# Substitutions in a minibinder against a DUF4143 domain

The target is a bacterial DUF4143 domain-containing protein.

Target sequence: MNYLKEPYLFFYLPRYNNKLKLMQKAPQKVYIIDNGFVTAQAFNLSDNYGRLLENQVFIELLRRAYNTEQTLFYYMSRNGKEVDFVLRNGTSINCLIQVCYDLSSKKTEDREVNSLIECAEELKCTNLIIISRHENRIISKKAHNIKVIPISEF

Starting binder sequence: GKDKDEDEDEEEEFFASIRERFRKLNKNLRELKKEYKKIKKKDPDSGDGEKEFRKLAEKYLDEARKFLKLLIKLEDEAEKQ

The predicted pose of the binder on its target:
Amino acid sequence: MNYLKEPYLFFYLPRYNNKLKLMQKAPQKVYIIDNGFVTAQAFNLSDNYGRLLENQVFIELLRRAYNTEQTLFYYMSRNGKEVDFVLRNGTSINCLIQVCYDLSSKKTEDREVNSLIECAEELKCTNLIIISRHENRIISKKAHNIKVIPISEF
Amino acid sequence: GKDKDEDEDEEEEFFASIRERFRKLNKNLRELKKEYKKIKKKDPDSGDGEKEFRKLAEKYLDEARKFLKLLIKLEDEAEKQ
Repeated sequence: MNYLKEPYLFFYLPRYNNKLKLMQKAPQKVYIIDNGFVTAQAFNLSDNYGRLLENQVFIELLRRAYNTEQTLFYYMSRNGKEVDFVLRNGTSINCLIQVCYDLSSKKTEDREVNSLIECAEELKCTNLIIISRHENRIISKKAHNIKVIPISEF
Repeated sequence: GKDKDEDEDEEEEFFASIRERFRKLNKNLRELKKEYKKIKKKDPDSGDGEKEFRKLAEKYLDEARKFLKLLIKLEDEAEKQ
């Protein structure tokens, strides 16, 4: 074991795929938290808060008994669009969750919503959530309804 | 008006509080990860490890909620400026 290169606190999240063999080959998403990170990055608030928020959602899903072997994944579409969390029940996808700390700019909103919709269409999932800093509303686009909820209500 | 030195001292205490809360959050996360690794190594039929993990997860999440509320207040105050 290379003790001098130890590091980082991390969890692994697999990528969802209907075909088990392809899922096992896909790279896993790594959640990394470094003790010095916040001190050095205090003035780049949105990037730091986004990572912290995504990690909080991940740990909450684990607390709710989702697990990374059978029920909790991330997803990437054919066009390279990513969704942070995919909740599976048996053979069906129950929910897609995107985490976006700052959804105030229209450019950011359009990008996150379009990525979520593209993944939702491929996975045939209609239960779509964006977890945000403080917004509470519904976005309707391309026949999809997306619940934007603040982290305090998740 | 307030003395400039008193305002700077209050600001330093505020950021020190943020750093300390983040330090505590990271400590809780390390404990949680250690417990998760124990669960992965134990007999799958053991239920006690899952209870301890959920307890530690609640502790982490409670601290994470407090930390994020503090950061959101900070950002809201900056936007009013």

All structures and effects described here are computational predictions, evaluated at the binding interface, and none is a measurement.

## The end of the binder's second helix and its partners

What happens to the starting design, our first reference, with methionine in place of Leu71 and glutamate in place of Ile72?

Prediction: The pair is computed to be strongly unfavorable. In the reference, binder Leu71 rests against target Tyr49, and binder Ile72 against target Tyr101 and Arg133. The variant has no reliable pose. Putting charge into a packed site may be costly, but the methionine could also be responsible.

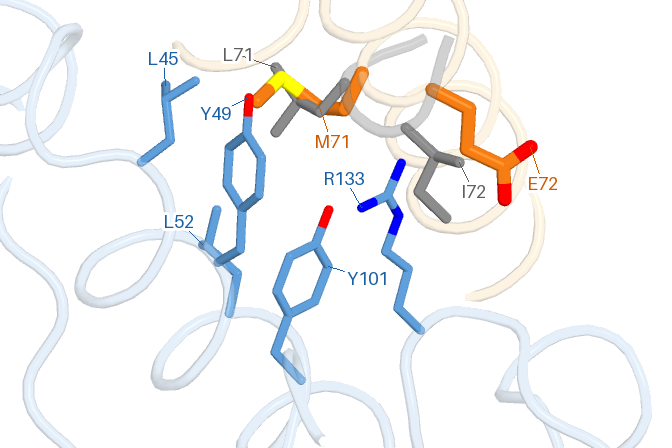
Binder Met71 and Glu72 overlaid on the reference pose near target Tyr49, Tyr101 and Arg133, with old side chains gray, new ones orange and target residues blue. Only one of the repeated predictions is pictured each time, with dashes for its possible hydrogen bonds; some don't hold up in repeat predictions, and the text doesn't count them.

How does the binder fare with glutamate in place of Arg54 and tryptophan in place of Glu75?

Prediction: This variant is computed to be highly unfavorable, and its placement becomes uncertain. Binder Arg54 only grazes target Arg63, whereas binder Glu75 lies against target Tyr49, hydrogen-bonds to Tyr101 and forms a salt bridge with Arg133. Tryptophan cannot supply that charge, a plausible cause of the decline.

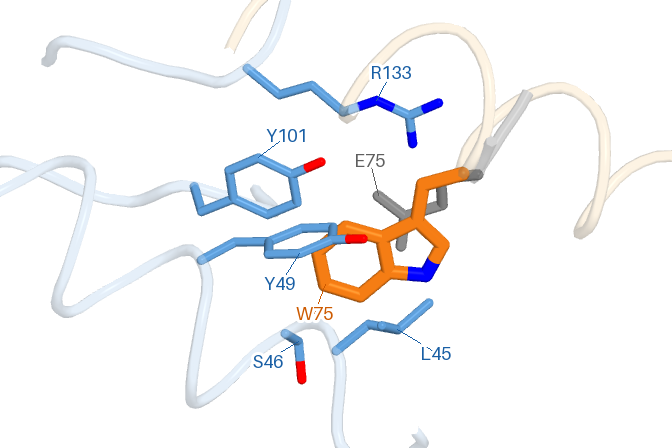
Tryptophan in place of binder Glu75, overlaid on the reference pose beside target Tyr49, Tyr101 and Arg133.

## Both binder helices, facing target residues 9 to 63 and 101 to 133

What about glutamine in place of Phe22, in the first helix, with tryptophan in place of Arg54, in the second?

Prediction: Together they are computed to be very unfavorable, leaving no dependable arrangement of the chains. Binder Phe22 covers target Val38 in the reference. Polar glutamine may suit that hydrophobic spot poorly, or tryptophan may be too bulky near target Arg63.

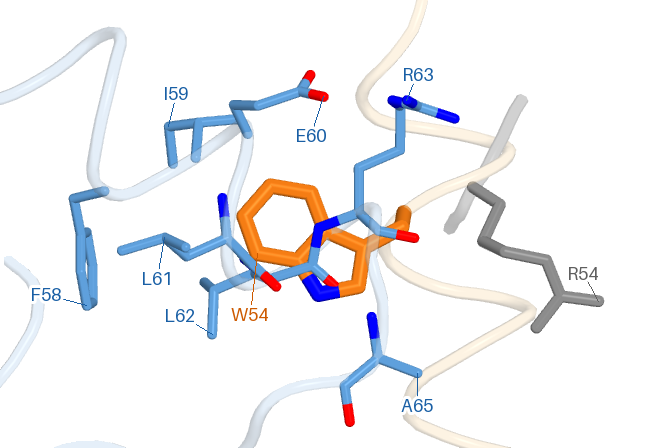
Tryptophan in place of binder Arg54, superimposed on the reference pose near target Leu62 and Arg63.

Does tyrosine in place of Arg30, with valine in place of Glu75, help or hurt?

Prediction: The combination is computed to be sharply unfavorable, and the binder cannot be placed with assurance. Binder Arg30 originally leans on target Leu9. Valine, like tryptophan, removes the carboxylate facing target Tyr101 and Arg133, though the tyrosine's share of the loss is unknown.

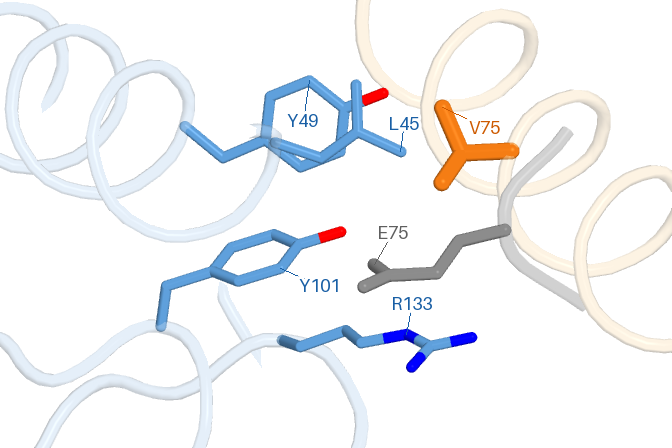
Valine in place of binder Glu75, set onto the reference pose by target Tyr49, Tyr101 and Arg133.

## The middle of the second helix

What does methionine in place of Tyr60 do on its own?

Prediction: This single substitution is computed to be strongly unfavorable, with no trustworthy pose. Binder Tyr60 sits against target Ile59. Methionine could also offer a nonpolar surface, so hydrophobicity alone is apparently insufficient here.

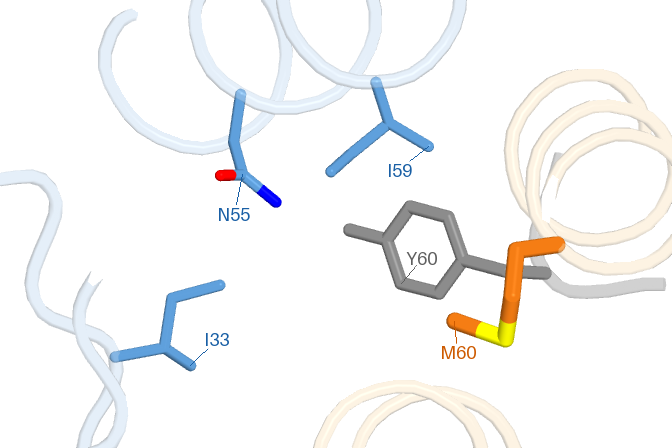
Methionine in place of binder Tyr60, overlaid on the reference pose near target Ile33, Asn55 and Ile59.

And asparagine in place of Ala64, one turn further along?

Prediction: The substitution is computed to be strongly favorable, and this variant becomes the reference. Alanine merely touches target Gln56. Asparagine keeps that contact and hydrogen-bonds to both Gln56 and the backbone of target Leu52. Nearby, binder Tyr60 now meets target Asn55, binder Leu68 reaches target Gln56, and the backbone of binder Leu61 hydrogen-bonds to that same glutamine. An amide can both donate and accept hydrogen bonds, which probably suits this polar spot on the target helix.

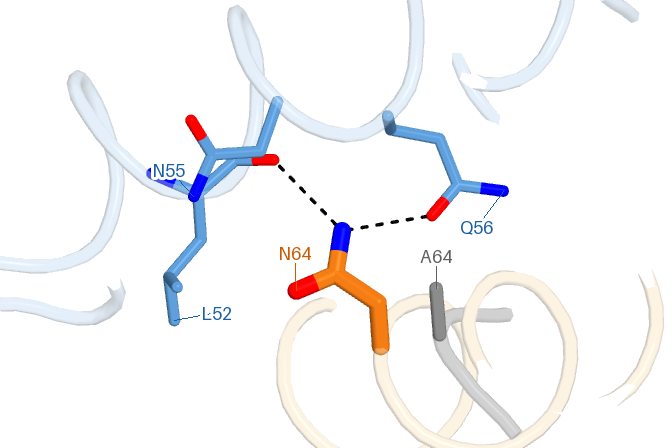
Asparagine in place of binder Ala64, with target Leu52, Asn55 and Gln56.

## Along the two helical faces

How does the new reference respond to glutamate in place of Phe22 and phenylalanine in place of Leu25, both in the first helix?

Prediction: The result is computed to be very unfavorable, and the docking is unresolved. Binder Phe22 lies across target Asn35, Gly36 and Val38, while binder Leu25 just brushes target Asn35 and Leu52. Moving the ring along the helix and leaving a charge behind may forfeit that packing.

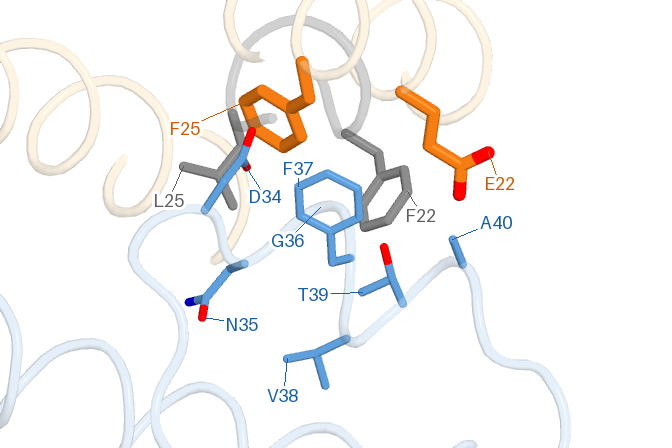
Binder Glu22 and Phe25 near target Asn35, Gly36 and Val38.

What follows from glutamine in place of Leu68 and alanine in place of Leu71?

Prediction: These second-helix substitutions are computed to be heavily unfavorable, with no credible pose. Binder Leu68 contacts target Leu52 and Gln56, and binder Leu71 contacts target Leu45 and Tyr49. Making one polar and shortening the other probably erodes a shared hydrophobic strip.

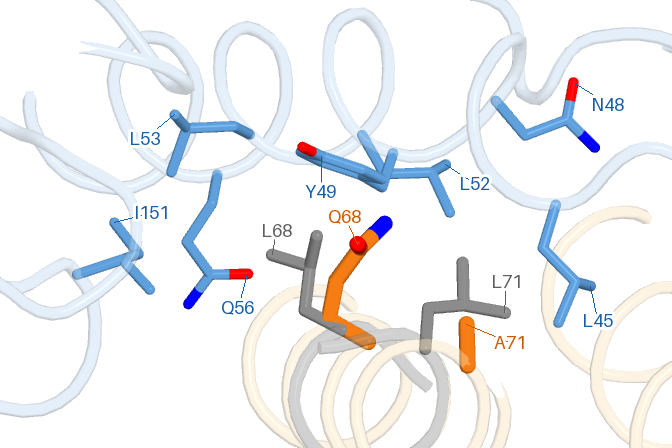
Binder Gln68 and Ala71 overlaid on the reference pose against target Leu45, Tyr49, Leu52 and Gln56.

Suppose the binder has tryptophan in place of Arg19 and alanine in place of Tyr60: what then?

Prediction: This variant is computed to be strongly unfavorable and cannot be positioned reliably. Binder Arg19 hardly reaches target Ala40, but binder Tyr60 rests on target Asn55 and Ile59. Given the methionine result, losing the tyrosine is the likelier cause.

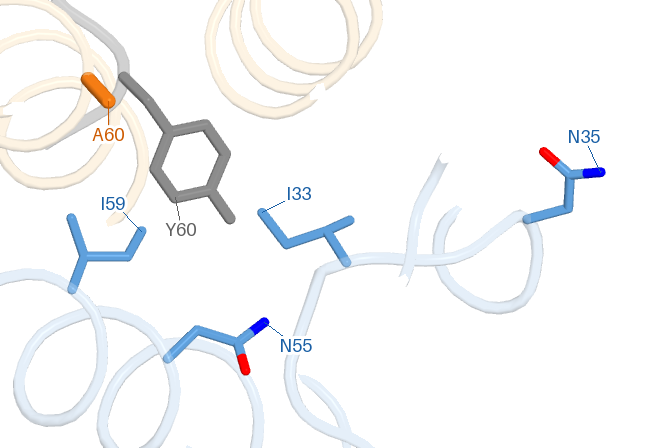
Alanine in place of binder Tyr60, near target Asn55 and Ile59.

What is the effect of glutamate in place of Arg54 together with asparagine in place of Glu75?

Prediction: The effect is computed to be highly unfavorable. Binder Glu54 gains a salt bridge with target Arg63, while binder Asn75 keeps target Tyr49 but loses the bridge to Arg133. The binder shifts, and its Phe22, Glu58 and Tyr60 come away from target Asn35, Arg63 and Asn55, respectively. Salt bridges, it seems, are not interchangeable.

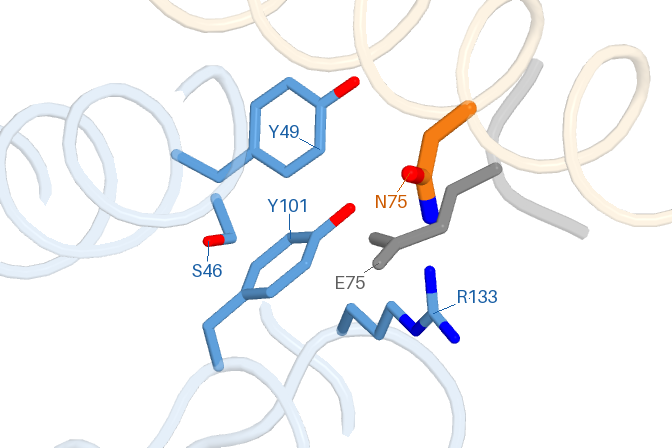
Asparagine in place of binder Glu75, with target Tyr49, Tyr101 and Arg133.

What about alanine in place of Leu61, with nothing else changed?

Prediction: Alone, it is computed to be strongly unfavorable, and no clear pose emerges. Binder Leu61 nestles among target Gln56, Ile59, Glu60 and Arg63. Even polar residues offer nonpolar carbons to pack against, and alanine is presumably too short to reach them.

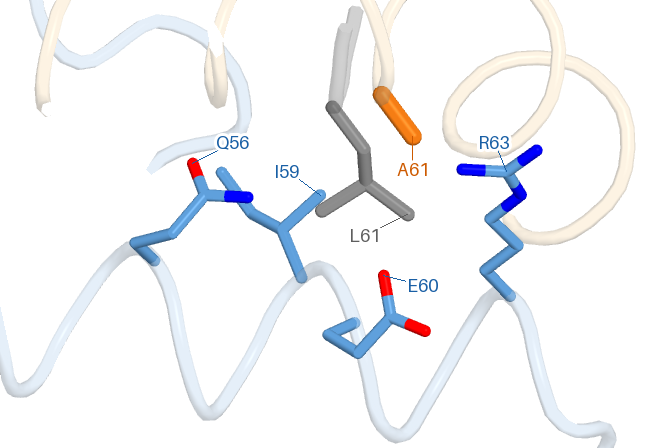
Alanine in place of binder Leu61, facing target Gln56, Ile59, Glu60 and Arg63.

How do tyrosine in place of Leu29 and phenylalanine in place of Tyr60 fare together?

Prediction: They are computed to be very unfavorable, leaving the binder's position in doubt. Binder Leu29 fits against target Leu9 and Ile33, where a larger ring may not. Phenylalanine keeps the ring of binder Tyr60 but lacks its hydroxyl. Either change could be responsible.

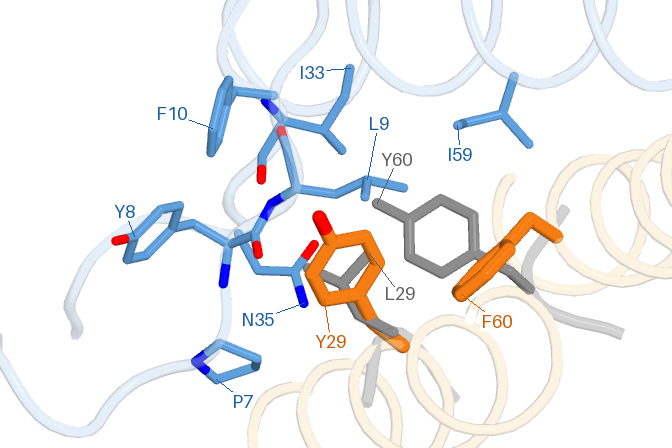
Binder Tyr29 and Phe60 superimposed on the reference pose near target Leu9, Ile33, Asn55 and Ile59.

What comes of alanine in place of Phe22 and aspartate in place of Asn64?

Prediction: This pairing is computed to be sharply unfavorable, without a dependable pose. Alanine removes the ring lying over target Val38. Aspartate resembles asparagine in shape, but its side chain cannot donate a hydrogen bond to the backbone carbonyl of target Leu52. Both losses may matter.

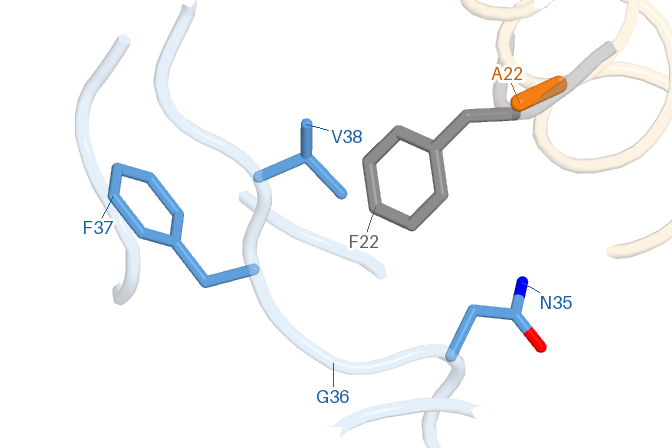
Alanine in place of binder Phe22, overlaid on the reference pose by target Asn35, Gly36 and Val38.

## The target's N-terminal loop and the flanking contacts

What happens in the first helix with alanine in place of Lys33 and arginine in place of Lys34?

Prediction: The variant is computed to be favorable and takes over as the reference. Binder Lys33 touches target Leu9 and hydrogen-bonds to the backbone of Tyr8. Alanine gives up that bond but contacts both target Leu9 and Phe11. Binder Arg34 also reaches target Leu9, where lysine had no lasting contact. Binder Phe22 and Leu68 lose their contacts with target Asn35 and Gln56, respectively. A snugger fit against the hydrophobic loop may outweigh those losses, though neither substitution is isolated.

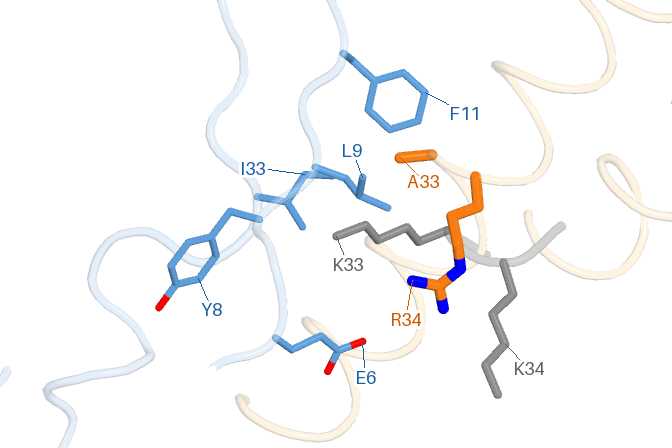
Binder Ala33 and Arg34 beside target Tyr8, Leu9 and Phe11.

And if we add asparagine in place of Lys37 and aspartate in place of Glu75?

Prediction: This pair is computed to be favorable, so it is carried forward into the reference. Binder Lys37 has no persistent partner, whereas asparagine rests on target Tyr8 and hydrogen-bonds to the backbone of Pro7, Tyr8 and Phe10. Binder Asp75 preserves glutamate's contacts with target Tyr49, Tyr101 and Arg133.

Elsewhere, the backbones of binder Arg34 and target Tyr8 form a hydrogen bond, as do binder Asp76 and target His134, while binder Lys40 loses its salt bridge with target Glu69. The amide's grip on the loop is a plausible source of the gain, but aspartate may contribute.

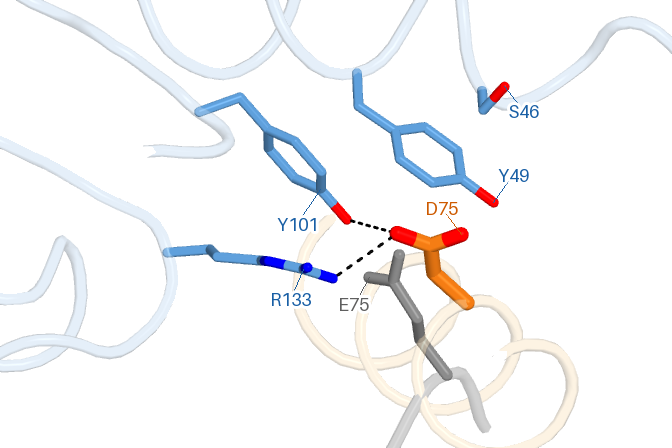
Aspartate in place of binder Glu75, with target Tyr49, Tyr101 and Arg133.

What do isoleucine in place of Leu32 and lysine in place of Arg65, one on each helix, do?

Prediction: Though chemically conservative, they are computed to be strongly unfavorable. Binder Leu32 contacts target Phe11 and Ile59, and isoleucine holds neither. Binder Arg65 hydrogen-bonds to target Gln56 and the backbone of Ile151, while lysine only skims Gln56. The binder shifts, gaining contacts with target Pro7 and Leu9, but its Phe15, Phe22 and Leu29 leave target Phe43, Asn48 and Ile59, respectively. Branching and reach may matter even within a chemical class.

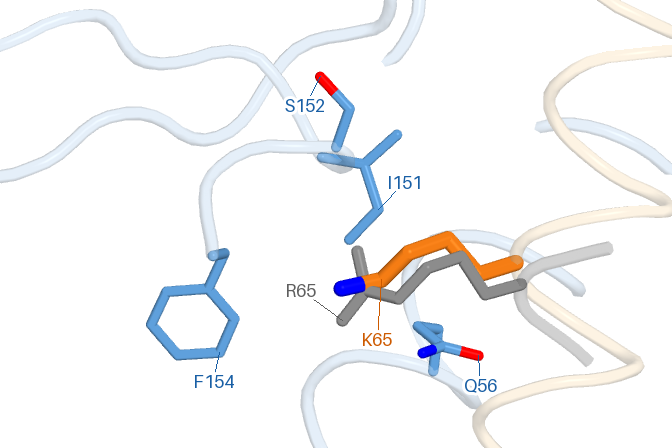
Lysine in place of binder Arg65, near target Gln56 and Ile151.

How does this reference take lysine in place of Glu50 with alanine in place of Leu61?

Prediction: The outcome is computed to be highly unfavorable. Binder position 50 has no stable target contact either way. Binder Ala61 retains the backbone hydrogen bond to target Gln56 but none of leucine's packing, and binder Asn37 loses contacts with target Pro7 and Tyr8. Since alanine alone was harmful earlier, it is the probable cause.

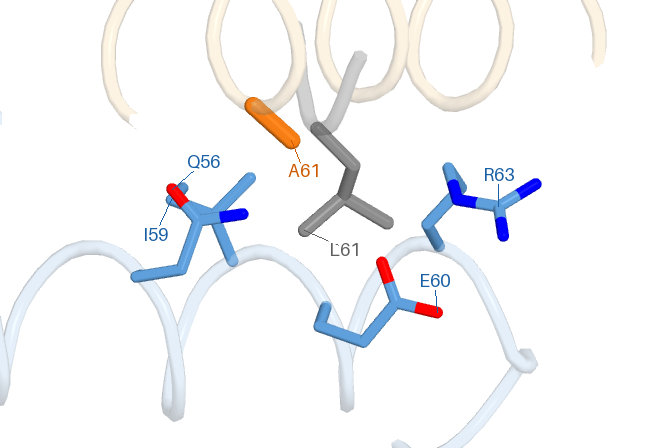
Alanine in place of binder Leu61, opposite target Gln56, Ile59, Glu60 and Arg63.

What about tryptophan in place of Asn37 and threonine in place of Tyr60?

Prediction: These substitutions are computed to be very unfavorable, and the complex has no well-defined pose. Tryptophan is unlikely to reproduce the amide's bonds to the target loop, and threonine offers target Ile59 much less surface than tyrosine. Their effects cannot be separated.

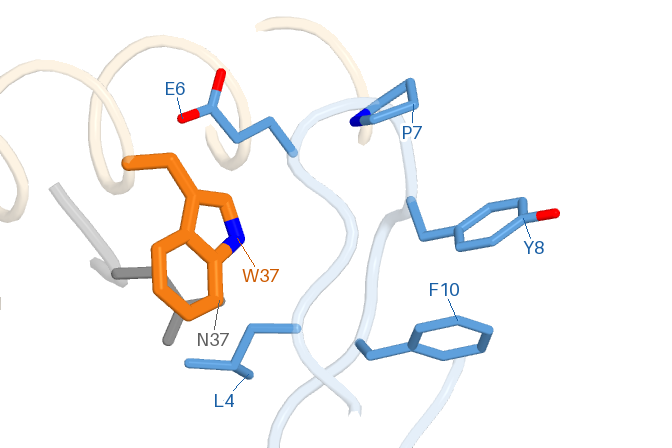
Tryptophan in place of binder Asn37, near target Pro7, Tyr8 and Phe10.

## The whole interface

The best design carries Ala33, Arg34, Asn37, Asn64 and Asp75. It is computed to be far more favorable than the start, and its interface is predicted with confidence.

Final binder sequence: GKDKDEDEDEEEEFFASIRERFRKLNKNLRELAREYNKIKKKDPDSGDGEKEFRKLAEKYLDENRKFLKLLIKLDDEAEKQ

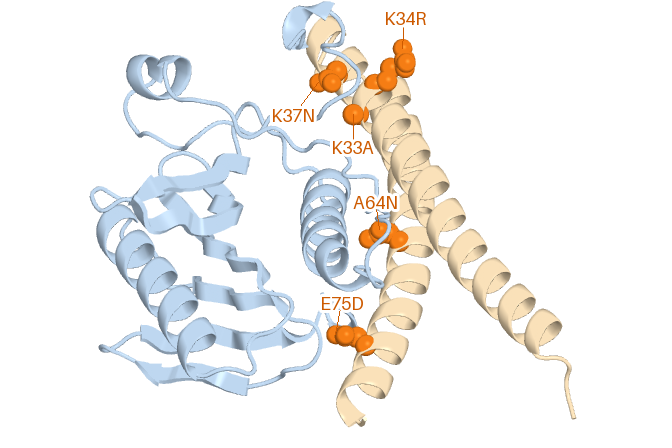
The final complex, with the target pale blue, the binder pale orange and side chains that differ from the start as orange spheres.

What does this target want from a binder? Along the target helix spanning Leu52 to Arg63, the predictions favor an amide at binder position 64, leucine at 61 and tyrosine at 60. These preferences have the firmest support, since each position was changed alone.

The remaining evidence comes from paired substitutions. At the target's N-terminal loop, the predictions favor small Ala33 alongside Arg34, with Asn37 bonding to the backbone. Facing target Tyr101 and Arg133, they favor an acidic side chain at binder position 75. They also favor keeping the binder's hydrophobic Phe22, Leu29, Leu32, Leu68, Leu71 and Ile72, along with Arg65 for its reach to target Ile151.

The changes to avoid, according to these predictions, are shrinking the packed hydrophobic side chains or making them polar, removing the charge at binder position 75, and assuming that a similar side chain will fit the same site.